Target, a glutaredoxin family protein from Micrococcales: MIDVVMYQRPGCHLCDDARGVLTAVVAEARAAGTAVTVREVDIDQDAALRDRYGELVPVIAVEGDPVCQWWADADRLRRAIDRVAGR

Starting design, an 88-residue minibinder: NSIEDFYRLLNEGRIREAKEMIRDLYKFFKKNMDRDNAREREVFKVLKILERRVDKIEREGAFYRLDAIFEVLEYIRSYAEEIERRRQ

Folding the sequences together gives this model.
């Protein structure tokens, strides 16, 4: 099970854009048989997260490794997921 | 050693290139940004952050981080081109 986390905040338009890309890439991975979990984390609920990610959101991490910030890149996300899956 | 000198000179040129791109994009957004458009404001904010990061990279000599800077600048440039197309 591959863990993908999107750090975001409500009302963030770049986050909405990135969510669309992430959703599409995850759907592709699941259709190919890869077990992926996706979580969204509201950084404004935790002062440490706000300090760490406040200027960087959206941030997408695959197995704890940040792979995109501000914009989601479908190819980069796909490669990161494939690498963890052993593809 | 001459390999190190080569990369040092190249990276100084890359700093200059990044600053020029940021300056040009700054001018574009100052002239063309719809102040009521939240997404355009968010992108402009990222551009300001990139300026600070390029300055820090230059001060610290951390030139290996420039690749990420250029990647983000390319996304911003694409967004700027989209703004122009939408208004024409």
């Amino acid at each position: 099970m591959i863990d993908v986390v999107m750090y975001q905040r409500p009302g963030c338009h770049l986050c909405d854009d990135a969510r669309g890309v992430l959703t599409a890439v995850v759907a592709e991975a699941r259709a190919a048989g890869t077990a992926v979990t996706v979580r969204e984390v509201d950084i404004d609920q935790d002062a440490a997260l706000r300090d760490r990610y406040g200027e960087l959101v959206p941030v997408i991490a695959v197995e704890g490794d940040p792979v995109c910030q501000w914009w989601a890149d479908a190819d980069r996300l796909r490669r990161a997921i494939d690498r963890v899956a052993g593809r | 050693n001459s390999i190190e000198d080569f990369y040092r000179l190249l990276n100084e040129g890359r700093i200059r290139e990044a600053k020029e791109m940021i300056r040009d994009l700054y001018k574009f957004f100052k002239k063309n940004m719809d102040r009521d458009n939240a997404r355009e404001r968010e992108v402009f904010k990222v551009l300001k952050i990139l300026e600070r990061r390029v300055d820090k990279i230059e001060r610290e000599g951390a030139f290996y981080r420039l690749d990420a800077i250029f990647e983000v600048l390319e996304y911003i440039r694409s967004y700027a081109e989209e703004i122009e197309r939408r208004r024409q």

The site centres on two tryptophans in a target loop, W70 and W71. Around them lie the target's C12, H13 and L14 and its charged residues D17, E55, D73 and R76. The binder meets this surface with its second and third helices.

Nothing is measured in a lab: structures and outcomes alike are computed predictions. Each variant is built from the best design so far, called the parent, and compared with it.

## Variant 1: position 75

Per the model, Y to N at position 75 probably impairs recognition of the target. In the parent, Y75 on helix 3 lies against target W71 and D73 and hydrogen bonds to D73. The variant cannot be placed reliably on the target. A plausible reading is that, in this parent, the shorter asparagine cannot replace the tyrosine's contacts.

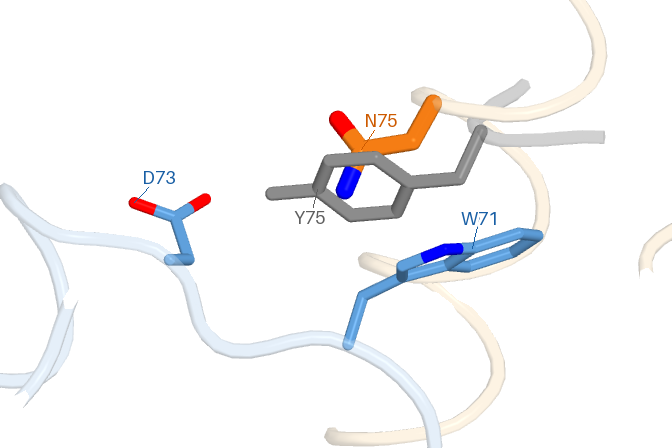
Y to N at position 75 beside target W71 and D73, with the old side chain gray, the new one orange and target residues blue. Dashes in these pictures mark polar contacts in a single prediction; the text follows the consensus of the predictions, so the two can differ.

## Variant 2: positions 38 and 42

With A to N at position 38 and E to H at position 42, the binder is predicted to underperform the parent. On helix 2, A38 only grazes target H13, whereas E42 rests against target C12, H13 and L14 and hydrogen bonds to the H13 side chain and the backbone of H13 and L14. No dependable complex emerges. Losing a carboxylate suited to backbone NH groups could explain this, but neither edit is isolated.

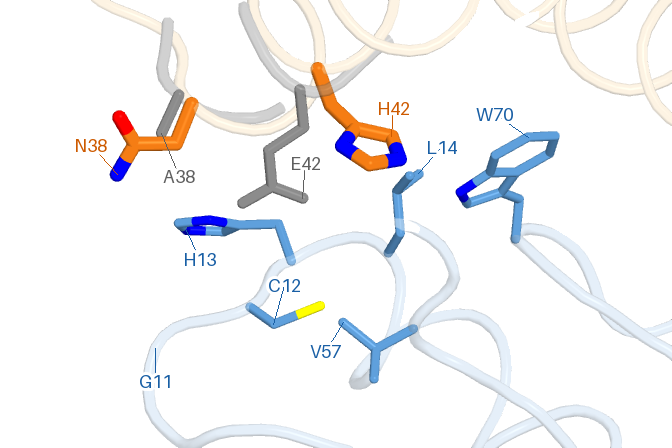
A to N at position 38 and E to H at position 42, overlaid on the parent's pose near target C12, H13 and L14.

## Variant 3: position 7

Predicted binding with Y to S at position 7 resembles that of the parent, which is kept. Neither side chain makes lasting contact with the target from this spot on helix 1. Elsewhere, binder A38 and R39 gain packing against target H13 and D17 respectively, while binder V72 loses target W71, with no apparent net effect.

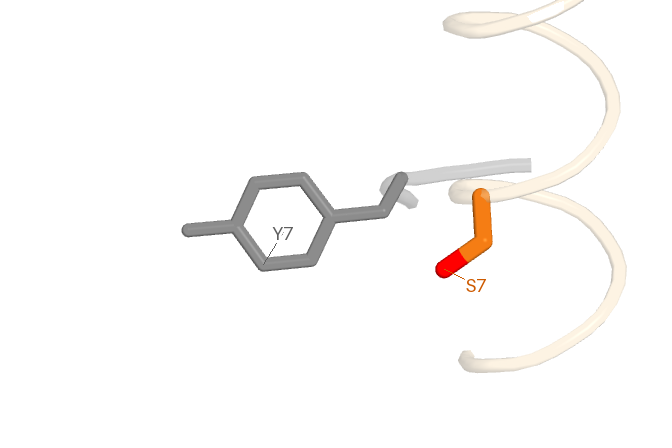
Y to S at position 7, with the parent overlaid on the new pose and no target residue close enough to draw.

## Variant 4: position 46

V to A at position 46 is expected to come out behind the parent. V46 on helix 2 sits against target W70, and with alanine the model finds no convincing placement. The two methyl groups removed probably supply useful nonpolar contact with the indole ring.

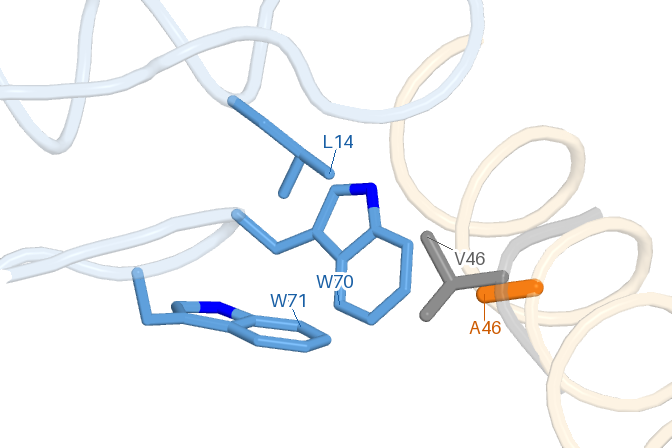
V to A at position 46, overlaid on the parent's pose near target L14, W70 and W71.

## Variant 5: position 52

With R to E at position 52, the modelled interaction loses strength against the parent. R52 on helix 2 forms a salt bridge with target E55. The variant's position is too uncertain to read contacts from, but reversing the charge presumably turns attraction into repulsion.

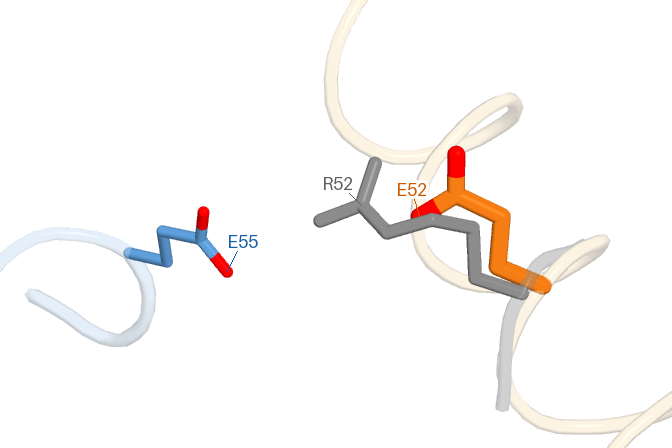
R to E at position 52, with target E55.

## Variant 6: position 38

The model suggests that A to R at position 38 impairs recognition of the target. Binder A38 just brushes target H13, and the arginine variant has no reliable bound arrangement. So little contact is there to lose that the fault likely lies in what is added, a long, positively charged side chain.

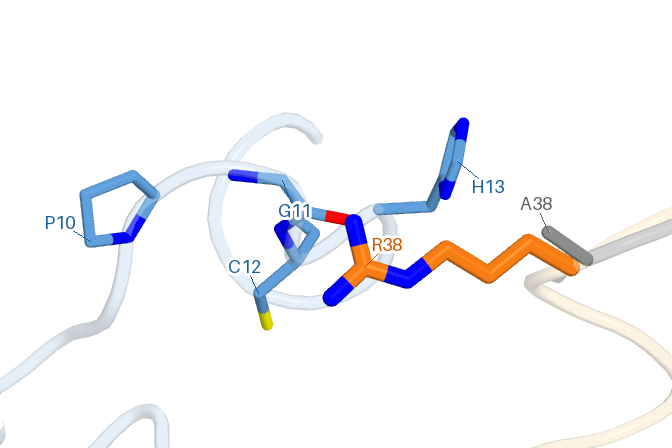
A to R at position 38, overlaid on the parent's pose near target P10, G11, C12 and H13.

## Variant 7: position 68

With A to M at position 68, the binder is predicted to outbind the parent. A68 on helix 3 has no consistent target contact, while M68 reaches target W70. Methionine is long, flexible and well suited to aromatic surfaces, so the added packing probably accounts for the gain. This variant becomes the parent.

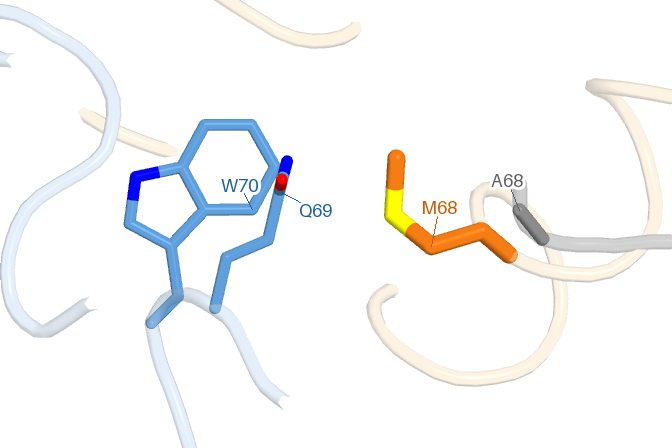
A to M at position 68, with target Q69 and W70.

## Variant 8: position 49

I to R at position 49 is expected to fall behind the parent. I49 on helix 2 nestles against target E55 and W70. Arginine might seem a natural partner for E55, yet the model cannot settle on a complex. Compact nonpolar packing appears to matter more here than a possible charge pair.

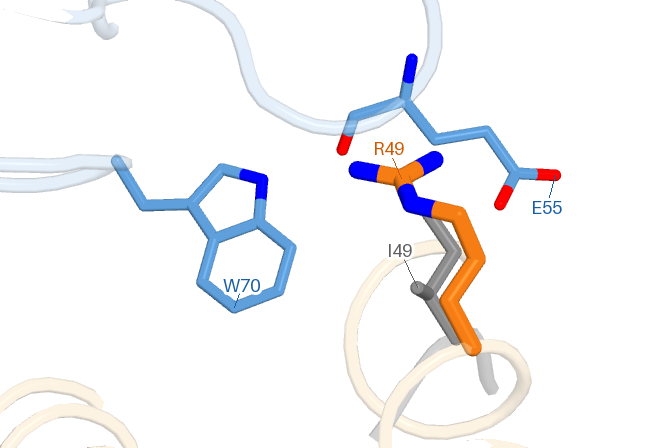
I to R at position 49, overlaid on the parent's pose near target E55 and W70.

## Variant 9: position 38

Computed binding with A to S at position 38 surpasses that of the parent. Where alanine scarcely meets target H13, serine hydrogen bonds to it, and binder E42 gives up its own bond to that side chain. A hydroxyl seems to offer the histidine a good partner while adding little bulk. The new parent carries S38 and M68.

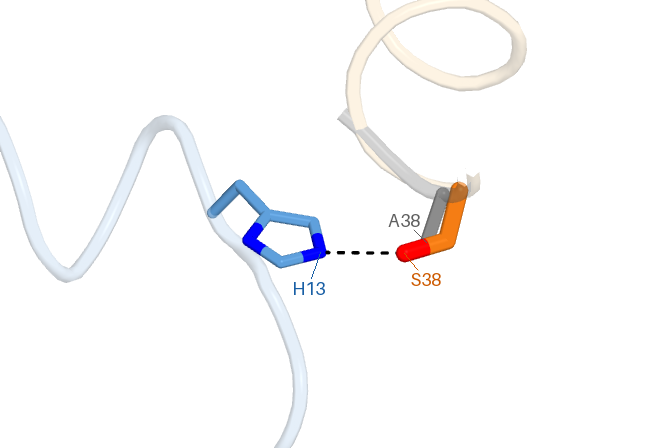
A to S at position 38, with target H13.

## Variant 10: position 75

With Y to N at position 75 on this parent, the predicted interaction loses strength. N75 still touches target W71 but lacks the tyrosine's hydrogen bond to target D73. The binder also shifts: its D67 gains a salt bridge with target R76, while its E42 and M68 lose packing against target L14 and W70 respectively. The new bridge apparently fails to offset the losses.

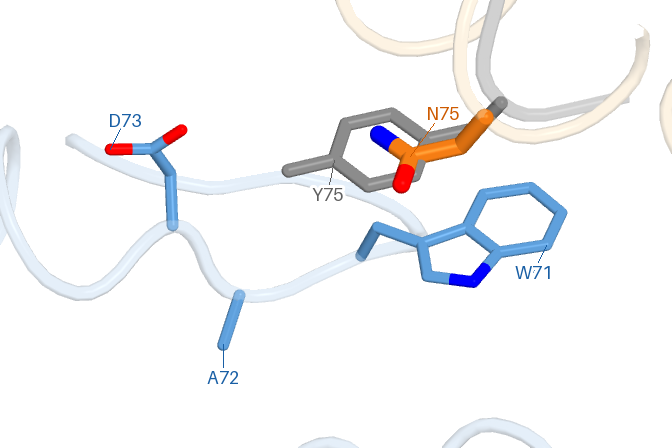
Y to N at position 75, with target W71, A72 and D73.

## Variant 11: position 69

Per the model, I to A at position 69 probably weakens recognition of the target. Neither residue at this helix 3 position holds a target contact. However, binder M68 leaves target W70, binder F63 and V46 pick up target W70 and W71 respectively, and binder A62 gains a backbone hydrogen bond to target Q69. These contacts do not clearly explain the result; isoleucine may support the binder's own fold.

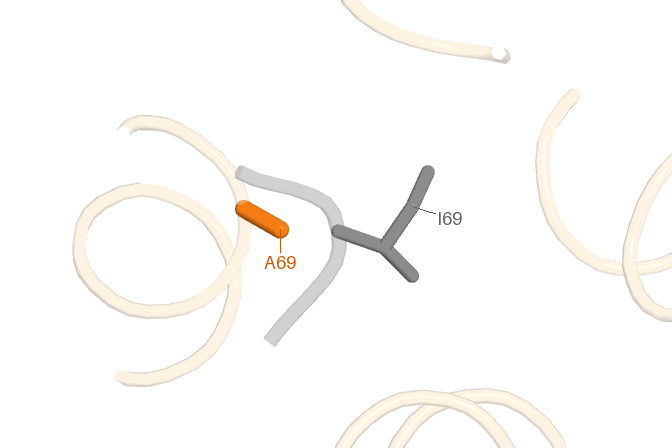
I to A at position 69, with no target residue close enough to draw.

## Variant 12: position 49

With I to R at position 49, now alongside S38, the binder is predicted to underperform the parent by a wide margin. I49 again lies against target E55 and W70, and again the variant cannot be placed with any certainty. This strengthens the inference that the position needs a nonpolar side chain.

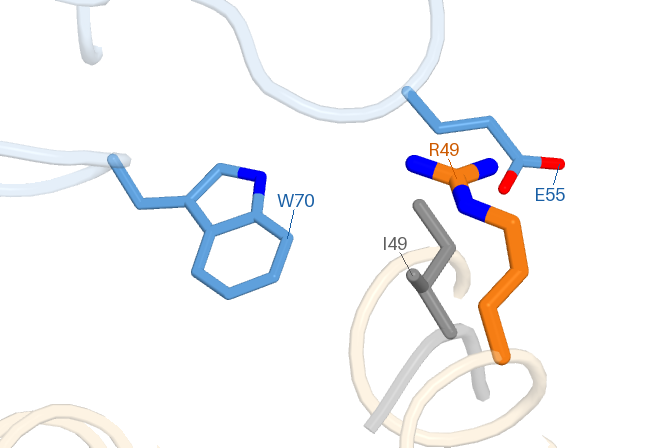
I to R at position 49, overlaid on the parent's pose beside target E55 and W70.

## Variant 13: positions 52 and 53

Modelled binding with R to Y at position 52 and R to E at position 53 trails far behind that of the parent. Binder R52 pairs with target E55, and its neighbour R53 skims target E55 and L56. The variant yields no trustworthy complex. Removing two positive charges and adding a negative one near E55 is a likely cause, though each edit's share is unknown.

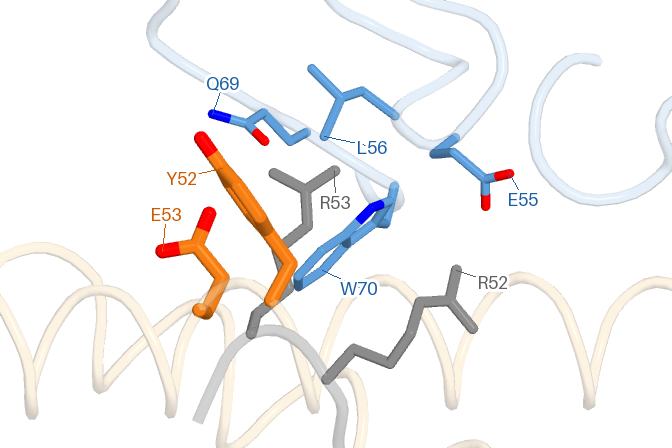
R to Y at position 52 and R to E at position 53, with target E55, L56, Q69 and W70.

## Variant 14: position 72

V to G at position 72 is expected to finish far behind the parent. V72 on helix 3 contacts both target tryptophans, whereas glycine hardly reaches W71. Binder M68 moves from target W70 to Q69, and binder Y75 loses its hydrogen bond to target D73. Glycine probably leaves a gap at the centre of the interface and may also loosen the helix.

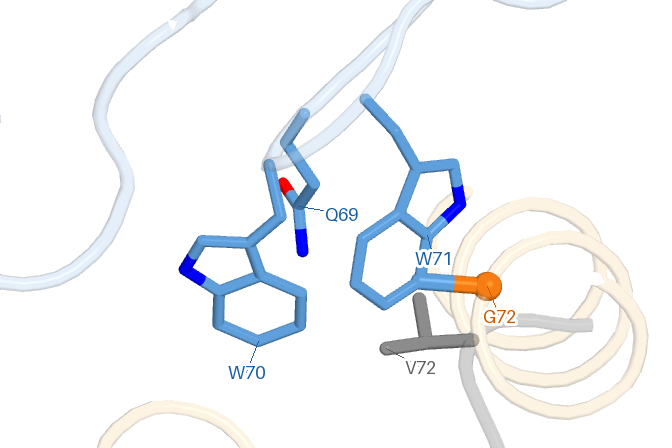
V to G at position 72, with target Q69, W70 and W71.

## Variant 15: positions 50 and 75

With L to Q at position 50 and Y to N at position 75, the predicted interaction gains strength over the parent. On helix 2, L50 presses against target W70, which Q50 only grazes. N75 keeps contact with target W71 but has no hydrogen bond to target D73. Binder M68 and V72 also lose packing against target W70 and W71 respectively.

These losses do not explain the gain. Since N75 alone sets this same parent back in variant 10, Q50 evidently helps when N75 is present, but its effect alone is unknown. Both edits pass into the new parent.

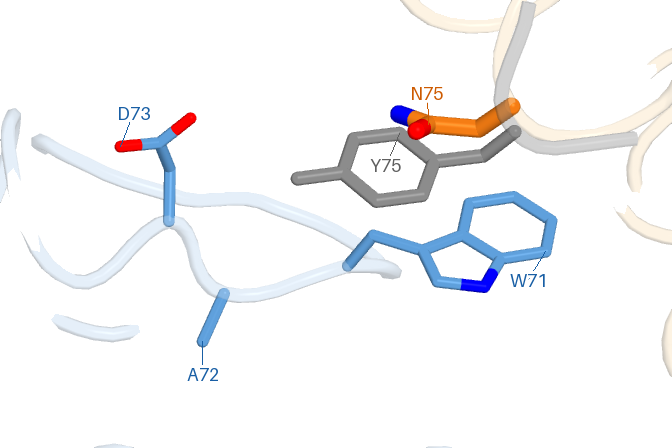
Y to N at position 75, shown with target W71, A72 and D73.

## Variant 16: position 37

According to the model, N to D at position 37 probably impairs recognition severely. N37 lies in a binder loop with no persistent target contact, and the variant has no reliable placement, so contacts offer no explanation. The new negative charge may disturb the nearby stretch of helix 2 that meets target H13 and D17.

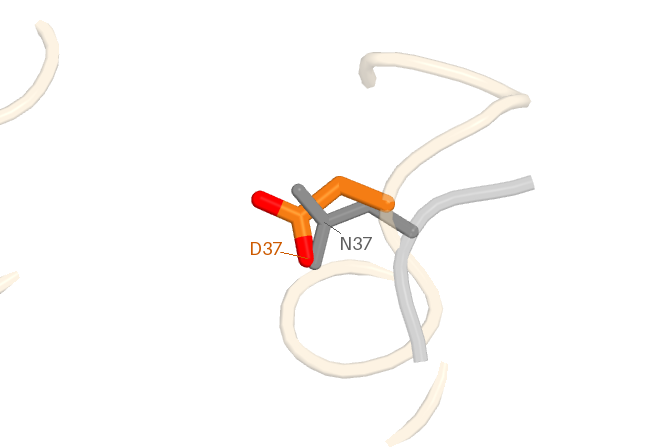
N to D at position 37, overlaid on the parent's pose, with no target residue close enough to draw.

## Variant 17: positions 71 and 72

With E to N at position 71 and V to G at position 72, the binder is predicted to underperform the parent. On helix 3, the salt bridge from E71 to target R76 disappears, and valine's packing against target W70 gives way to a faint touch on W71. Binder Q50 and M68 gain packing against target W70 and Q69 respectively, apparently too little to compensate. Either edit could be responsible.

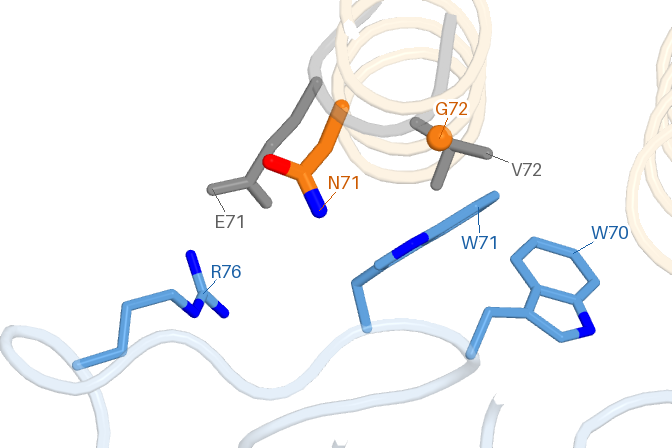
E to N at position 71 and V to G at position 72, with target W70, W71 and R76.

## Variant 18: position 71

Computed binding with E to N at position 71 alone trails that of the parent. The shorter, neutral asparagine barely reaches target R76, and the salt bridge is lost, although binder R53 gains contact with target W70. With the edit isolated, the charge pair appears to matter in its own right.

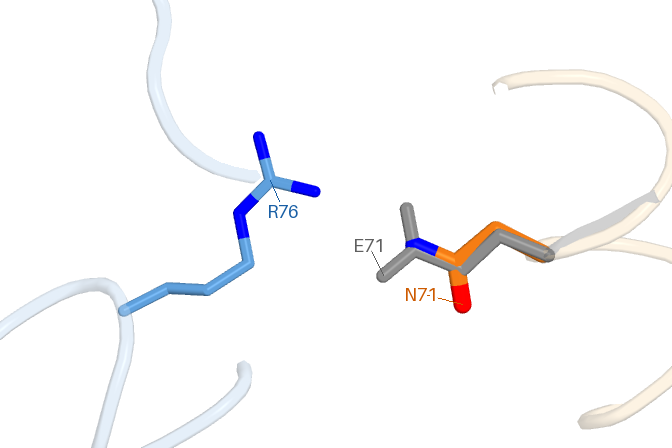
E to N at position 71, with target R76.

## The resulting design

The best design is variant 15: NSIEDFYRLLNEGRIREAKEMIRDLYKFFKKNMDRDNSREREVFKVLKIQERRVDKIEREGAFYRLDMIFEVLENIRSYAEEIERRRQ

It carries A to S at position 38, L to Q at position 50, A to M at position 68 and Y to N at position 75. Its predicted binding is far better than that of the starting design, and its interface is modelled with confidence.

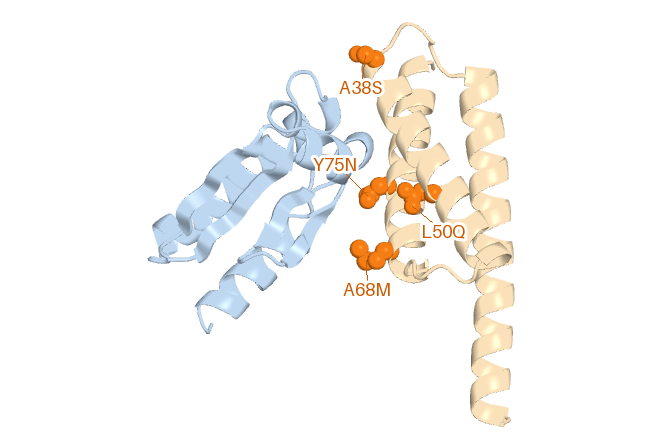
The whole final complex, with the target pale blue, the binder pale orange and side chains that differ from the start as orange spheres.

## What this target wants

The predictions favor nonpolar cover for the two target tryptophans. Binder V46, I49 and V72 meet W70, and the edits tried there argue for keeping branched, hydrophobic side chains. Binder V43 and I76, neither of them varied, meet W71 along with N75. Methionine at position 68 helps when introduced, although its W70 contact does not persist in the final design. Asparagine at position 75 is favored over the tyrosine parent only when it comes with glutamine at position 50.

Around this centre, the predictions favor complementary polar groups: arginine at binder position 52 for target E55, glutamate at 71 for target R76, and a small hydrogen bonding residue, serine, at 38 for target H13. Binder R39 pairs with target D17, and binder E42 holds the backbone of target H13 and L14, though neither is tested alone.

The changes to avoid, by these predictions, are shrinking binder positions 46, 69 or 72, placing arginine at 38 or 49, breaking the salt bridges at 52 or 71, and putting aspartate at 37. Positions 37 and 69 show that a residue can matter to predicted binding even without steady contact with the target.